Our target was a putative acetyltransferase from Bacteroidota, with this sequence: MKVQLDAIYLPVQMKSENIYPVNKTDYPRVIEVWEASVRATHHFLTEADIQFYKPLILDQYLDAVDLYCTKANGMISGFLGLSDGMVQMLFIHPDSRGLSIGKALLQFAVEKGVKKVDVNEQNQQAVGFYEHMGFVVTNRSEIDGSGKPYPILSMELS

We started from this 64-residue minibinder: MTVVEAIREFAETPGAEVAAIFRRRRGLGERPLTDRELILFALSLIFLDPDAARQFREFVEENV

Modelled complex:
Amino acid sequence: MKVQLDAIYLPVQMKSENIYPVNKTDYPRVIEVWEASVRATHHFLTEADIQFYKPLILDQYLDAVDLYCTKANGMISGFLGLSDGMVQMLFIHPDSRGLSIGKALLQFAVEKGVKKVDVNEQNQQAVGFYEHMGFVVTNRSEIDGSGKPYPILSMELS
Amino acid sequence: MTVVEAIREFAETPGAEVAAIFRRRRGLGERPLTDRELILFALSLIFLDPDAARQFREFVEENV
């Protein structure tokens, strides 16, 4: 009974399913994956933004989320940050795109009971990915102010 | 001034509208955000509102 329950709670467990917990000694590589991913997919971030946020994420922000990763050739290839029933972070190194890593990480989050993610509507690839994985838009939040052309989409697993 | 103190000030003035969305999505109501919640809010800015992320950077550069 106990062993079977542990196996159920570990169907995509970090070692047997290529999903591992992130240790603090991994943070330098996690930030490298973050930077490579945002440079490839988040063109709305300027170089100044990236250089400003990079040390803050590394030194302070990663400690606030529950972190998990995939590895290819011994190197972290993607990572997932969870907080309070939400996907907080999901980043795939661009060299590893097309390897279903994002699907594996999100399925792991769902199996842990995570049901929510928020995405800027401008990031249509992310929206399409989450919709493909069974998430649906439940709300759109428009910002009534300067400079934000796209609403924030609240998405929930259906 | 700490990073957390800067995030709190930002959430109360220039970032209040995005902070309200963050609160609603997590069911936090109007109480002051905890330090951890402020950090999660700051992480959200990067991807949910690029203009707010830039404004936060400028806010920190001017006040810290």

Nothing here was measured; structures and binding effects alike were computational predictions.

## Round 1: R25→L/R57→Y

R25→L/R57→Y, within the binding region of the binder, was predicted to strongly disfavor binding. On helix 2, R25 had formed salt bridges with target D118 and E156, whereas leucine simply rested against target S141 and I152. On helix 4, tyrosine kept R57's contact with target F52 but lost the salt bridge to target D49. Removing polar partners from these acidic patches probably hurt, though we could not apportion the cost. The start remained our working design.

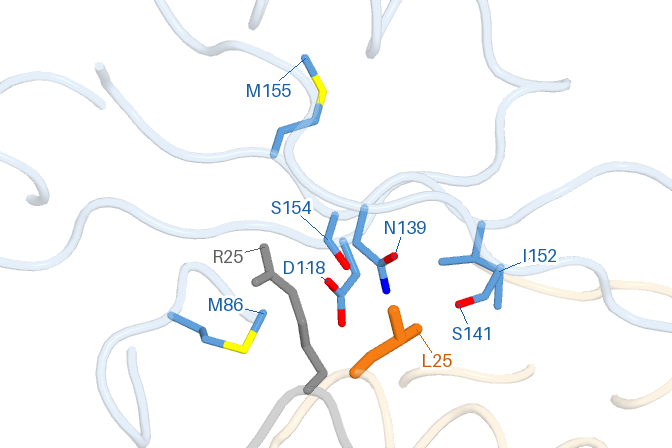
R25→L near target D118, S141 and I152, with the old side chain gray, the new one orange and target residues blue. These views use one predicted model apiece and draw its polar contacts as dashes; only those that persist from model to model count as bonds in the text.

## Round 2: R25→Y/I46→Y

In the modelled complex, R25→Y/I46→Y sharply reduced affinity. Y25 lay against target D118 without replacing arginine's salt bridges or its hydrogen bond to the target backbone. On helix 3, Y46 gained a hydrogen bond to target W34 but left target I57. Lost polar bonds or extra bulk could have been responsible, and we kept neither substitution.

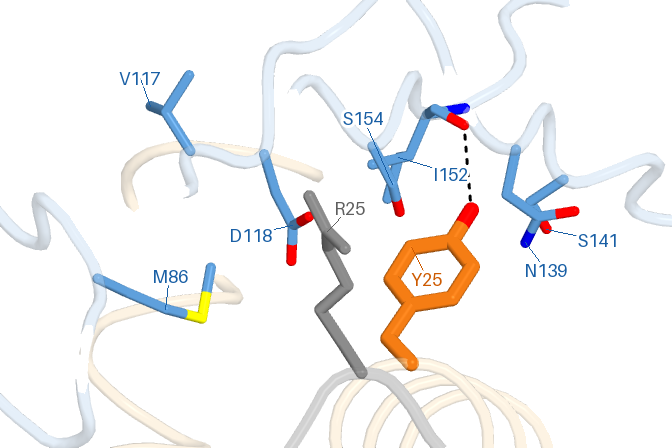
R25→Y beside target D118, S141 and I152.

## Round 3: F56→M/R57→W

Our calculations indicated that F56→M/R57→W strongly disfavored complex formation. On helix 4, methionine retained target Y53 but lost F52. Tryptophan still covered target A48 and F52, yet could not pair with target D49. That salt bridge had now vanished in two rejected variants, suggesting that it mattered, although neither isolated it.

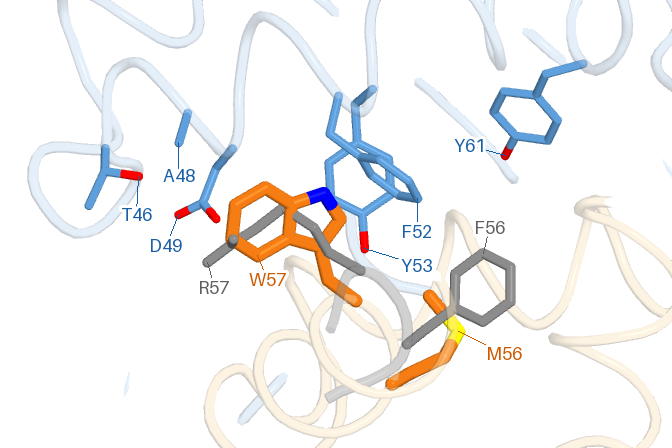
F56→M/R57→W facing target D49, F52 and Y53.

## Round 4: L43→G/F56→V

At the interface, L43→G/F56→V was predicted to favor binding, and it became the working design. L43, on helix 3, had nestled against target Y61, Q88 and M89, while glycine only grazed target I57 and Y61. Valine likewise withdrew almost entirely from target F52 and Y53. So why would less contact help? Perhaps smaller side chains let the helices settle more comfortably, but the contacts did not establish that, or which substitution mattered.

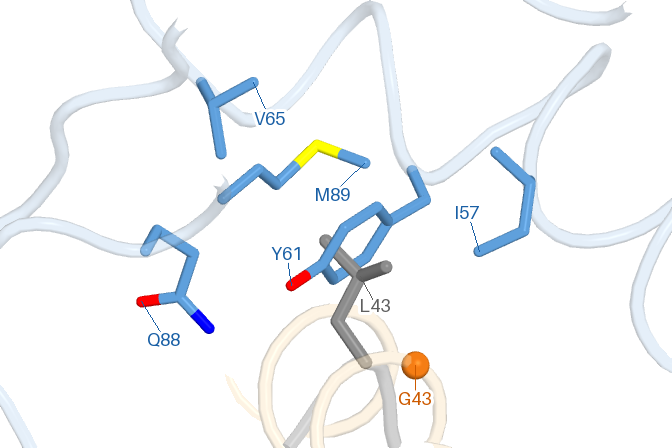
L43→G near target Y61, Q88 and M89.

## Round 5: L48→F

For the bound minibinder, L48→F was computed to be affinity-neutral. At the end of helix 3, phenylalanine lost target V119 but, like leucine, touched target D118 and I152 and hydrogen-bonded through its backbone to target N120. Either hydrophobic side chain apparently served, and we kept leucine.

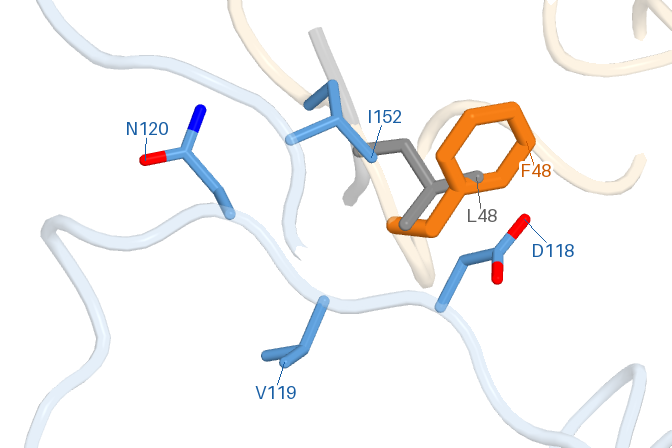
L48→F among target D118, V119, N120 and I152.

## Round 6: I39→M/L40→D

The calculations showed I39→M/L40→D heavily disfavoring the complex, so we moved on without it. I39 had spanned target L56, Q60 and Y61, of which methionine reached only Q60. L40 had leaned on target Y61, A64 and Q88, whereas aspartate made only glancing contact. Helix 3 plausibly suffered from thinner packing, a charge beside nonpolar surface, or both.

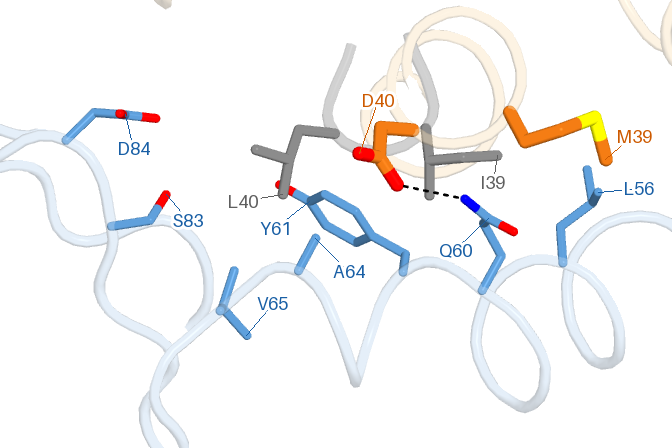
I39→M/L40→D opposite target Q60, Y61 and A64.

## Round 7: I21→D

I21→D, on the binding face of helix 2, was predicted to favor binding. Isoleucine had merely touched target S141; aspartate hydrogen-bonded to it and also met target I143. Nearby, binder R26 gained a salt bridge to target D118. Giving the serine a hydrogen-bond acceptor was a likely source of the benefit, and D21 joined G43 and V56 in the working design.

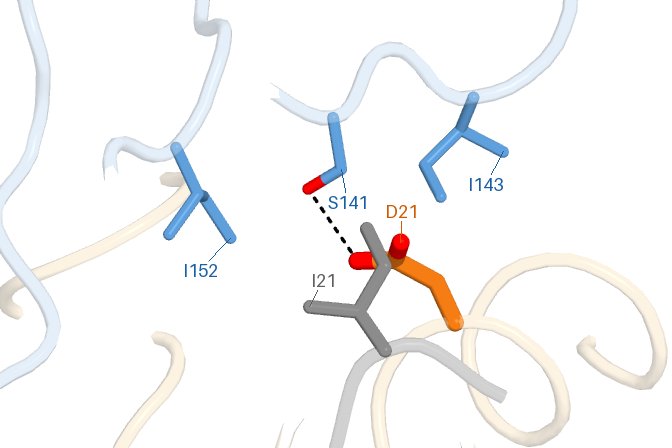
I21→D beside target S141, I143 and I152.

## Round 8: E17→A

In the modelled complex, E17→A was an affinity-neutral change. This helix 2 glutamate had only brushed target I143 and D144, so trimming it to alanine presumably removed little of value. We retained E17.

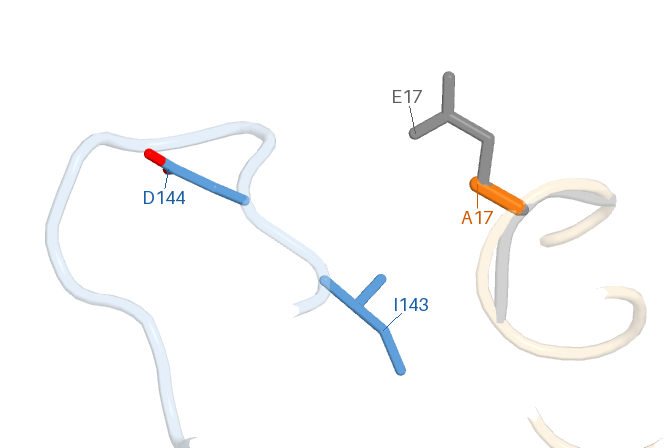
E17→A near target I143 and D144.

## Round 9: Q55→M

Our calculations indicated that Q55→M was neutral toward complex formation. Neither side chain at this helix 4 position made lasting contact with the target, which fitted the result. Glutamine stayed.

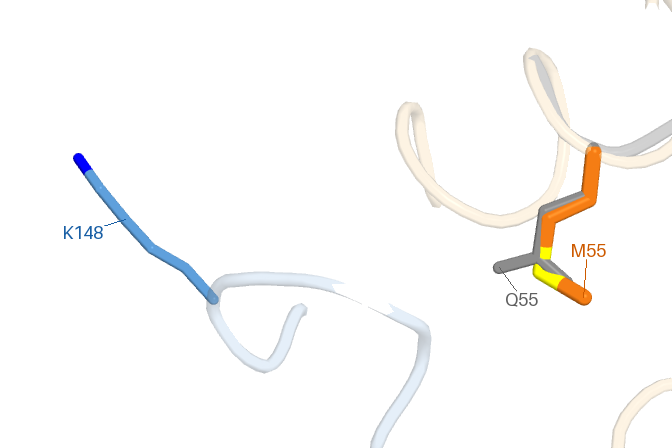
Q55→M shown with target K148.

## Round 10: E17→N/L40→W

Within the binding region, E17→N/L40→W was predicted to disfavor binding. N17 remained peripheral. Tryptophan spread across target Y61, S83, D84 and Q88, while binder R36 lost its bonds to target S83 and D84. Because position 17 had tolerated alanine, the bulky ring was the likelier culprit, despite its broader contact. We adopted neither substitution.

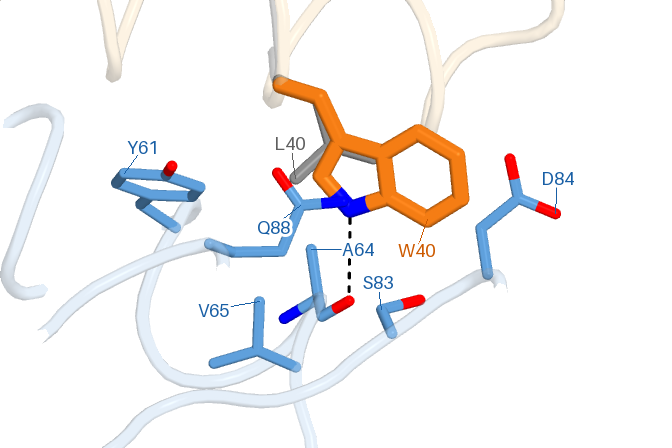
L40→W among target Y61, S83, D84 and Q88.

## Round 11: R36→K

The R36→K variant left computed affinity about the same. On helix 3, lysine stayed against target A64 but gave up arginine's hydrogen bonds to that residue's backbone and to target S83, along with the salt bridge to target D84. Those bonds therefore looked dispensable, and their loss alone probably did not explain the previous round. We kept arginine.

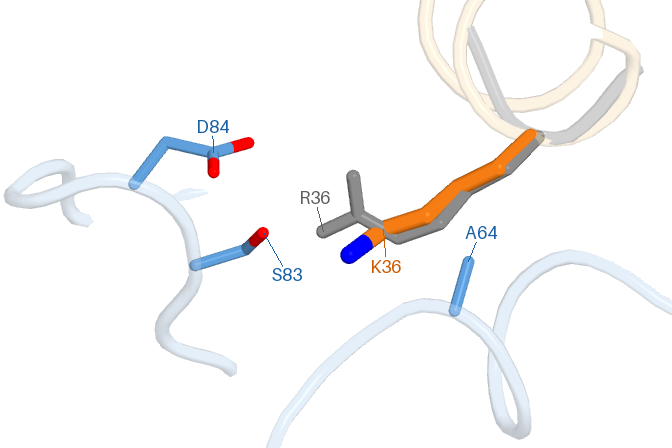
R36→K facing target A64, S83 and D84.

## Round 12: R25→H

By our calculations, R25→H neither helped nor hindered complex formation. Histidine surrendered the salt bridge to target D118 but hydrogen-bonded to target S141, S154 and the I152 backbone. These bonds may have compensated, something the earlier leucine and tyrosine had not offered. Position 25 thus seemed to value polar bonding more than charge itself. R25 stayed in the working design.

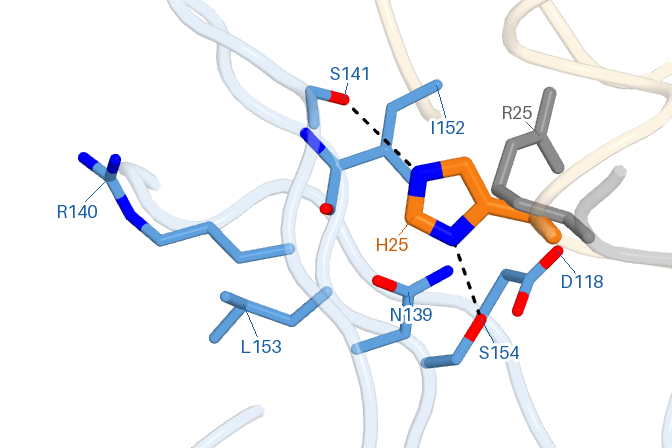
R25→H near target D118, S141, I152 and S154.

## Round 13: L40→F/L48→F

L40→F/L48→F, along the binding face of helix 3, was predicted to disfavor binding. F40 added contacts with target V65 and Q88, and F48 preserved leucine's partners, so lost packing was no explanation. Since L48→F alone had been neutral in an earlier working design, suspicion fell on another aromatic ring at position 40. Both leucines remained.

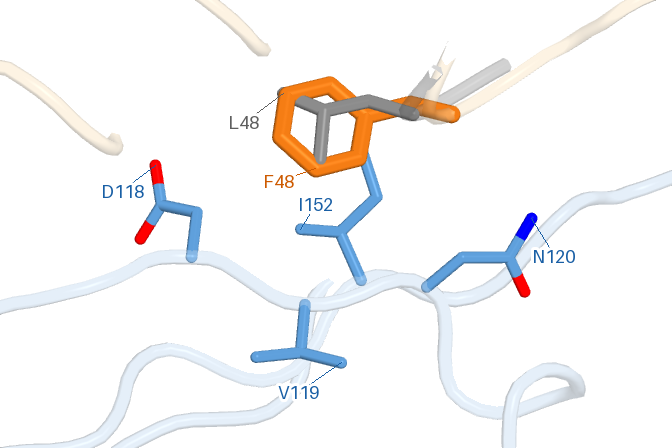
L48→F beside target D118, V119, N120 and I152.

## Round 14: D49→N

For the binder in complex, D49→N was modelled as affinity-neutral. This loop residue lay against target Y150 as either acid or amide, suggesting that its charge mattered little. Binder L48 lost its backbone hydrogen bond to target N120 without evident cost. We kept aspartate.

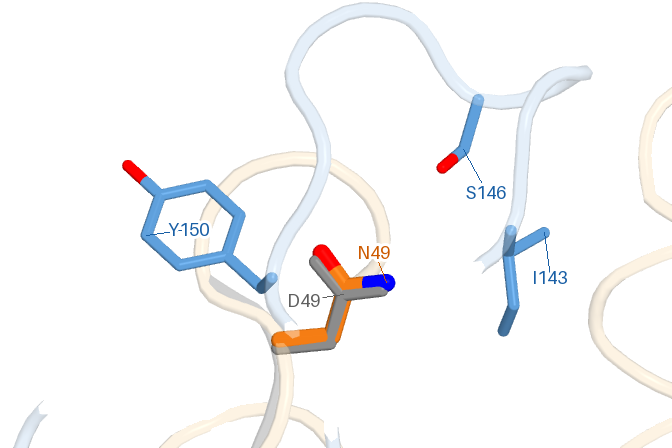
Binder D49→N near target I143, S146 and Y150.

## Round 15: P50→N

Our calculations found P50→N neutral toward complex formation. At the start of helix 4, asparagine held on to target F44, while binder positions 49 to 51 all let go of target Y150. That tyrosine apparently contributed little, and proline stayed.

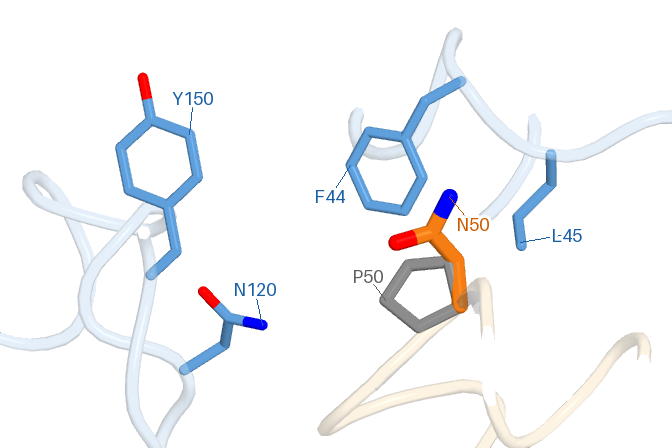
P50→N with target F44 and Y150.

## Round 16: G43→Y/V56→E

At the interface, G43→Y/V56→E was predicted to disfavor binding. Tyrosine reached target Y61 and M89, much as the original leucine had, while binder R26 lost its hydrogen bond to target Q88. E56 found no stable partner. Renewed bulk at 43 may have unsettled the fit, or a charge may have suited the aromatic surface near 56 poorly. We carried G43 and V56 forward.

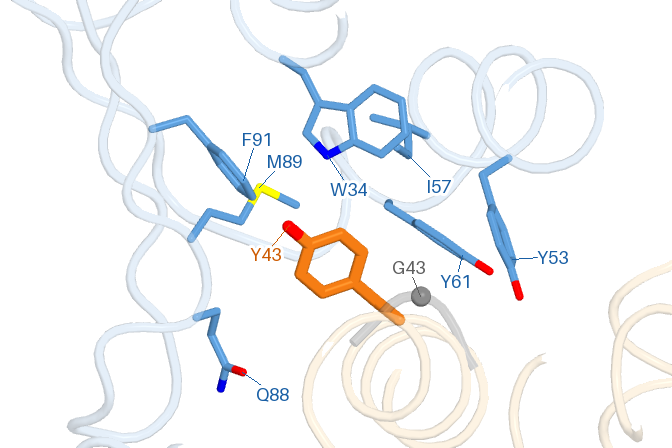
G43→Y among target Y61, Q88 and M89.

## Round 17: I39→L/V56→M

In the modelled complex, I39→L/V56→M was an affinity-reducing change, and we set it aside. Like methionine before it at 39, leucine kept target Q60 but lost Y61, hinting that isoleucine's branching fitted better. M56 settled against target Y53, while binder A53 lost its backbone hydrogen bond to that tyrosine. Either substitution could have carried the penalty.

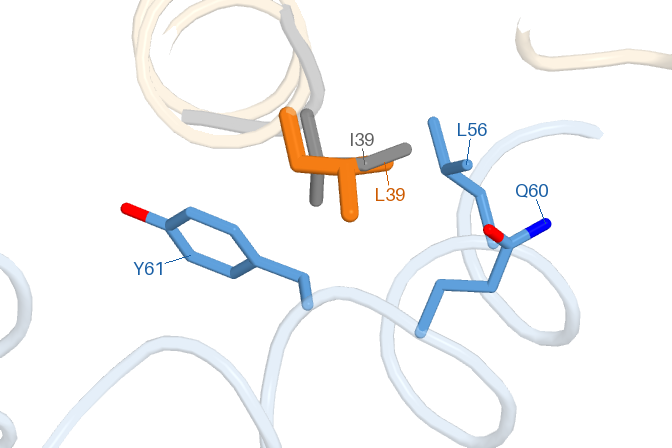
I39→L opposite target L56, Q60 and Y61.

## Round 18: D21→N/I46→V

The calculations indicated that D21→N/I46→V was neutral toward binding. Asparagine preserved the hydrogen bond to target S141, supporting the idea that position 21 needed no charge. Valine matched isoleucine's contacts with target W34, L45 and Y53. The working design was unchanged.

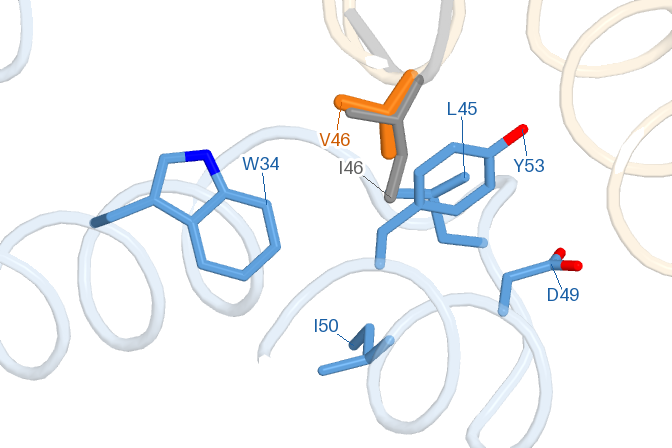
I46→V against target W34, L45 and Y53.

## Round 19: D21→E/S44→W

Within the binding region, D21→E/S44→W was predicted to disfavor binding. Glutamate, one carbon longer than aspartate, lost the hydrogen bond to target S141. On helix 3, serine had scarcely met the target, whereas tryptophan reached target I152 and hydrogen-bonded to target D118, which lost its salt bridge with binder R26. Poor geometry at 21 or crowding at 44 could have explained this, and we kept neither.

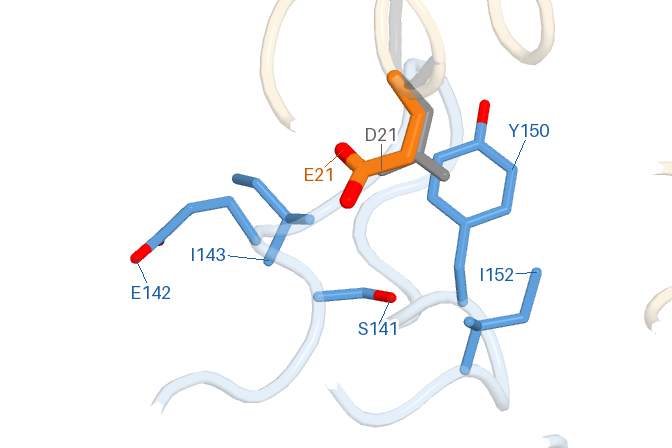
D21→E near target S141 and I143.

## What the predictions favored

The best design carried I21→D/L43→G/F56→V and was predicted to bind far better than the start, with a confidently modelled interface. Here was its sequence: MTVVEAIREFAETPGAEVAADFRRRRGLGERPLTDRELILFAGSLIFLDPDAARQVREFVEENV

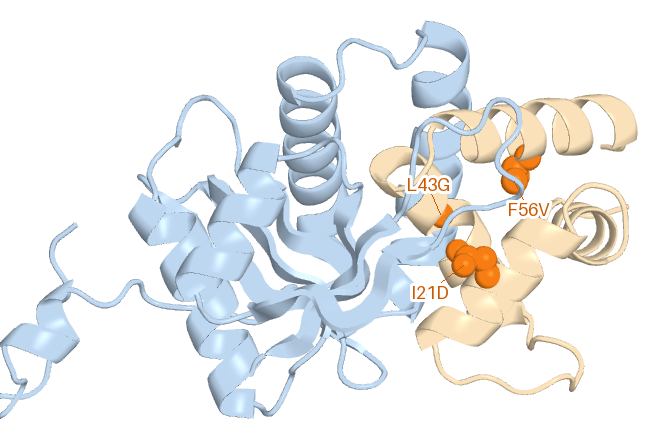
The whole final complex, with the target pale blue, the binder pale orange and side chains differing from the start as orange spheres.

So what did this target want from a binder? Along helix 3, the predictions favored hydrophobic side chains of the right size: isoleucine at 39 and leucine at 40 against target Y61, isoleucine or valine at 46 against target W34, L45 and Y53, and leucine or phenylalanine at 48 beside target I152. Binder F47 and V60 also met target F91 and F52, respectively, but were never varied.

Around that core, they favored well-placed polar groups: aspartate or asparagine at 21 for target S141, arginine or a hydrogen-bonding histidine at 25 for the target's strands, and probably arginine at 57 for target D49. Binder R26, also never varied, engaged target Q88 and D118. Binder positions 17, 36, 49, 50 and 55 tolerated the single substitutions tried.

The cautions came from paired substitutions, so they were less certain. The predictions argued against aromatic or acidic residues at 40, leucine or methionine at 39, large rings at 43, 44 or 46, and giving up the polar bonds at 21, 25 or 57. They favored keeping 43 and 56 small together, even though larger side chains could touch more of the target.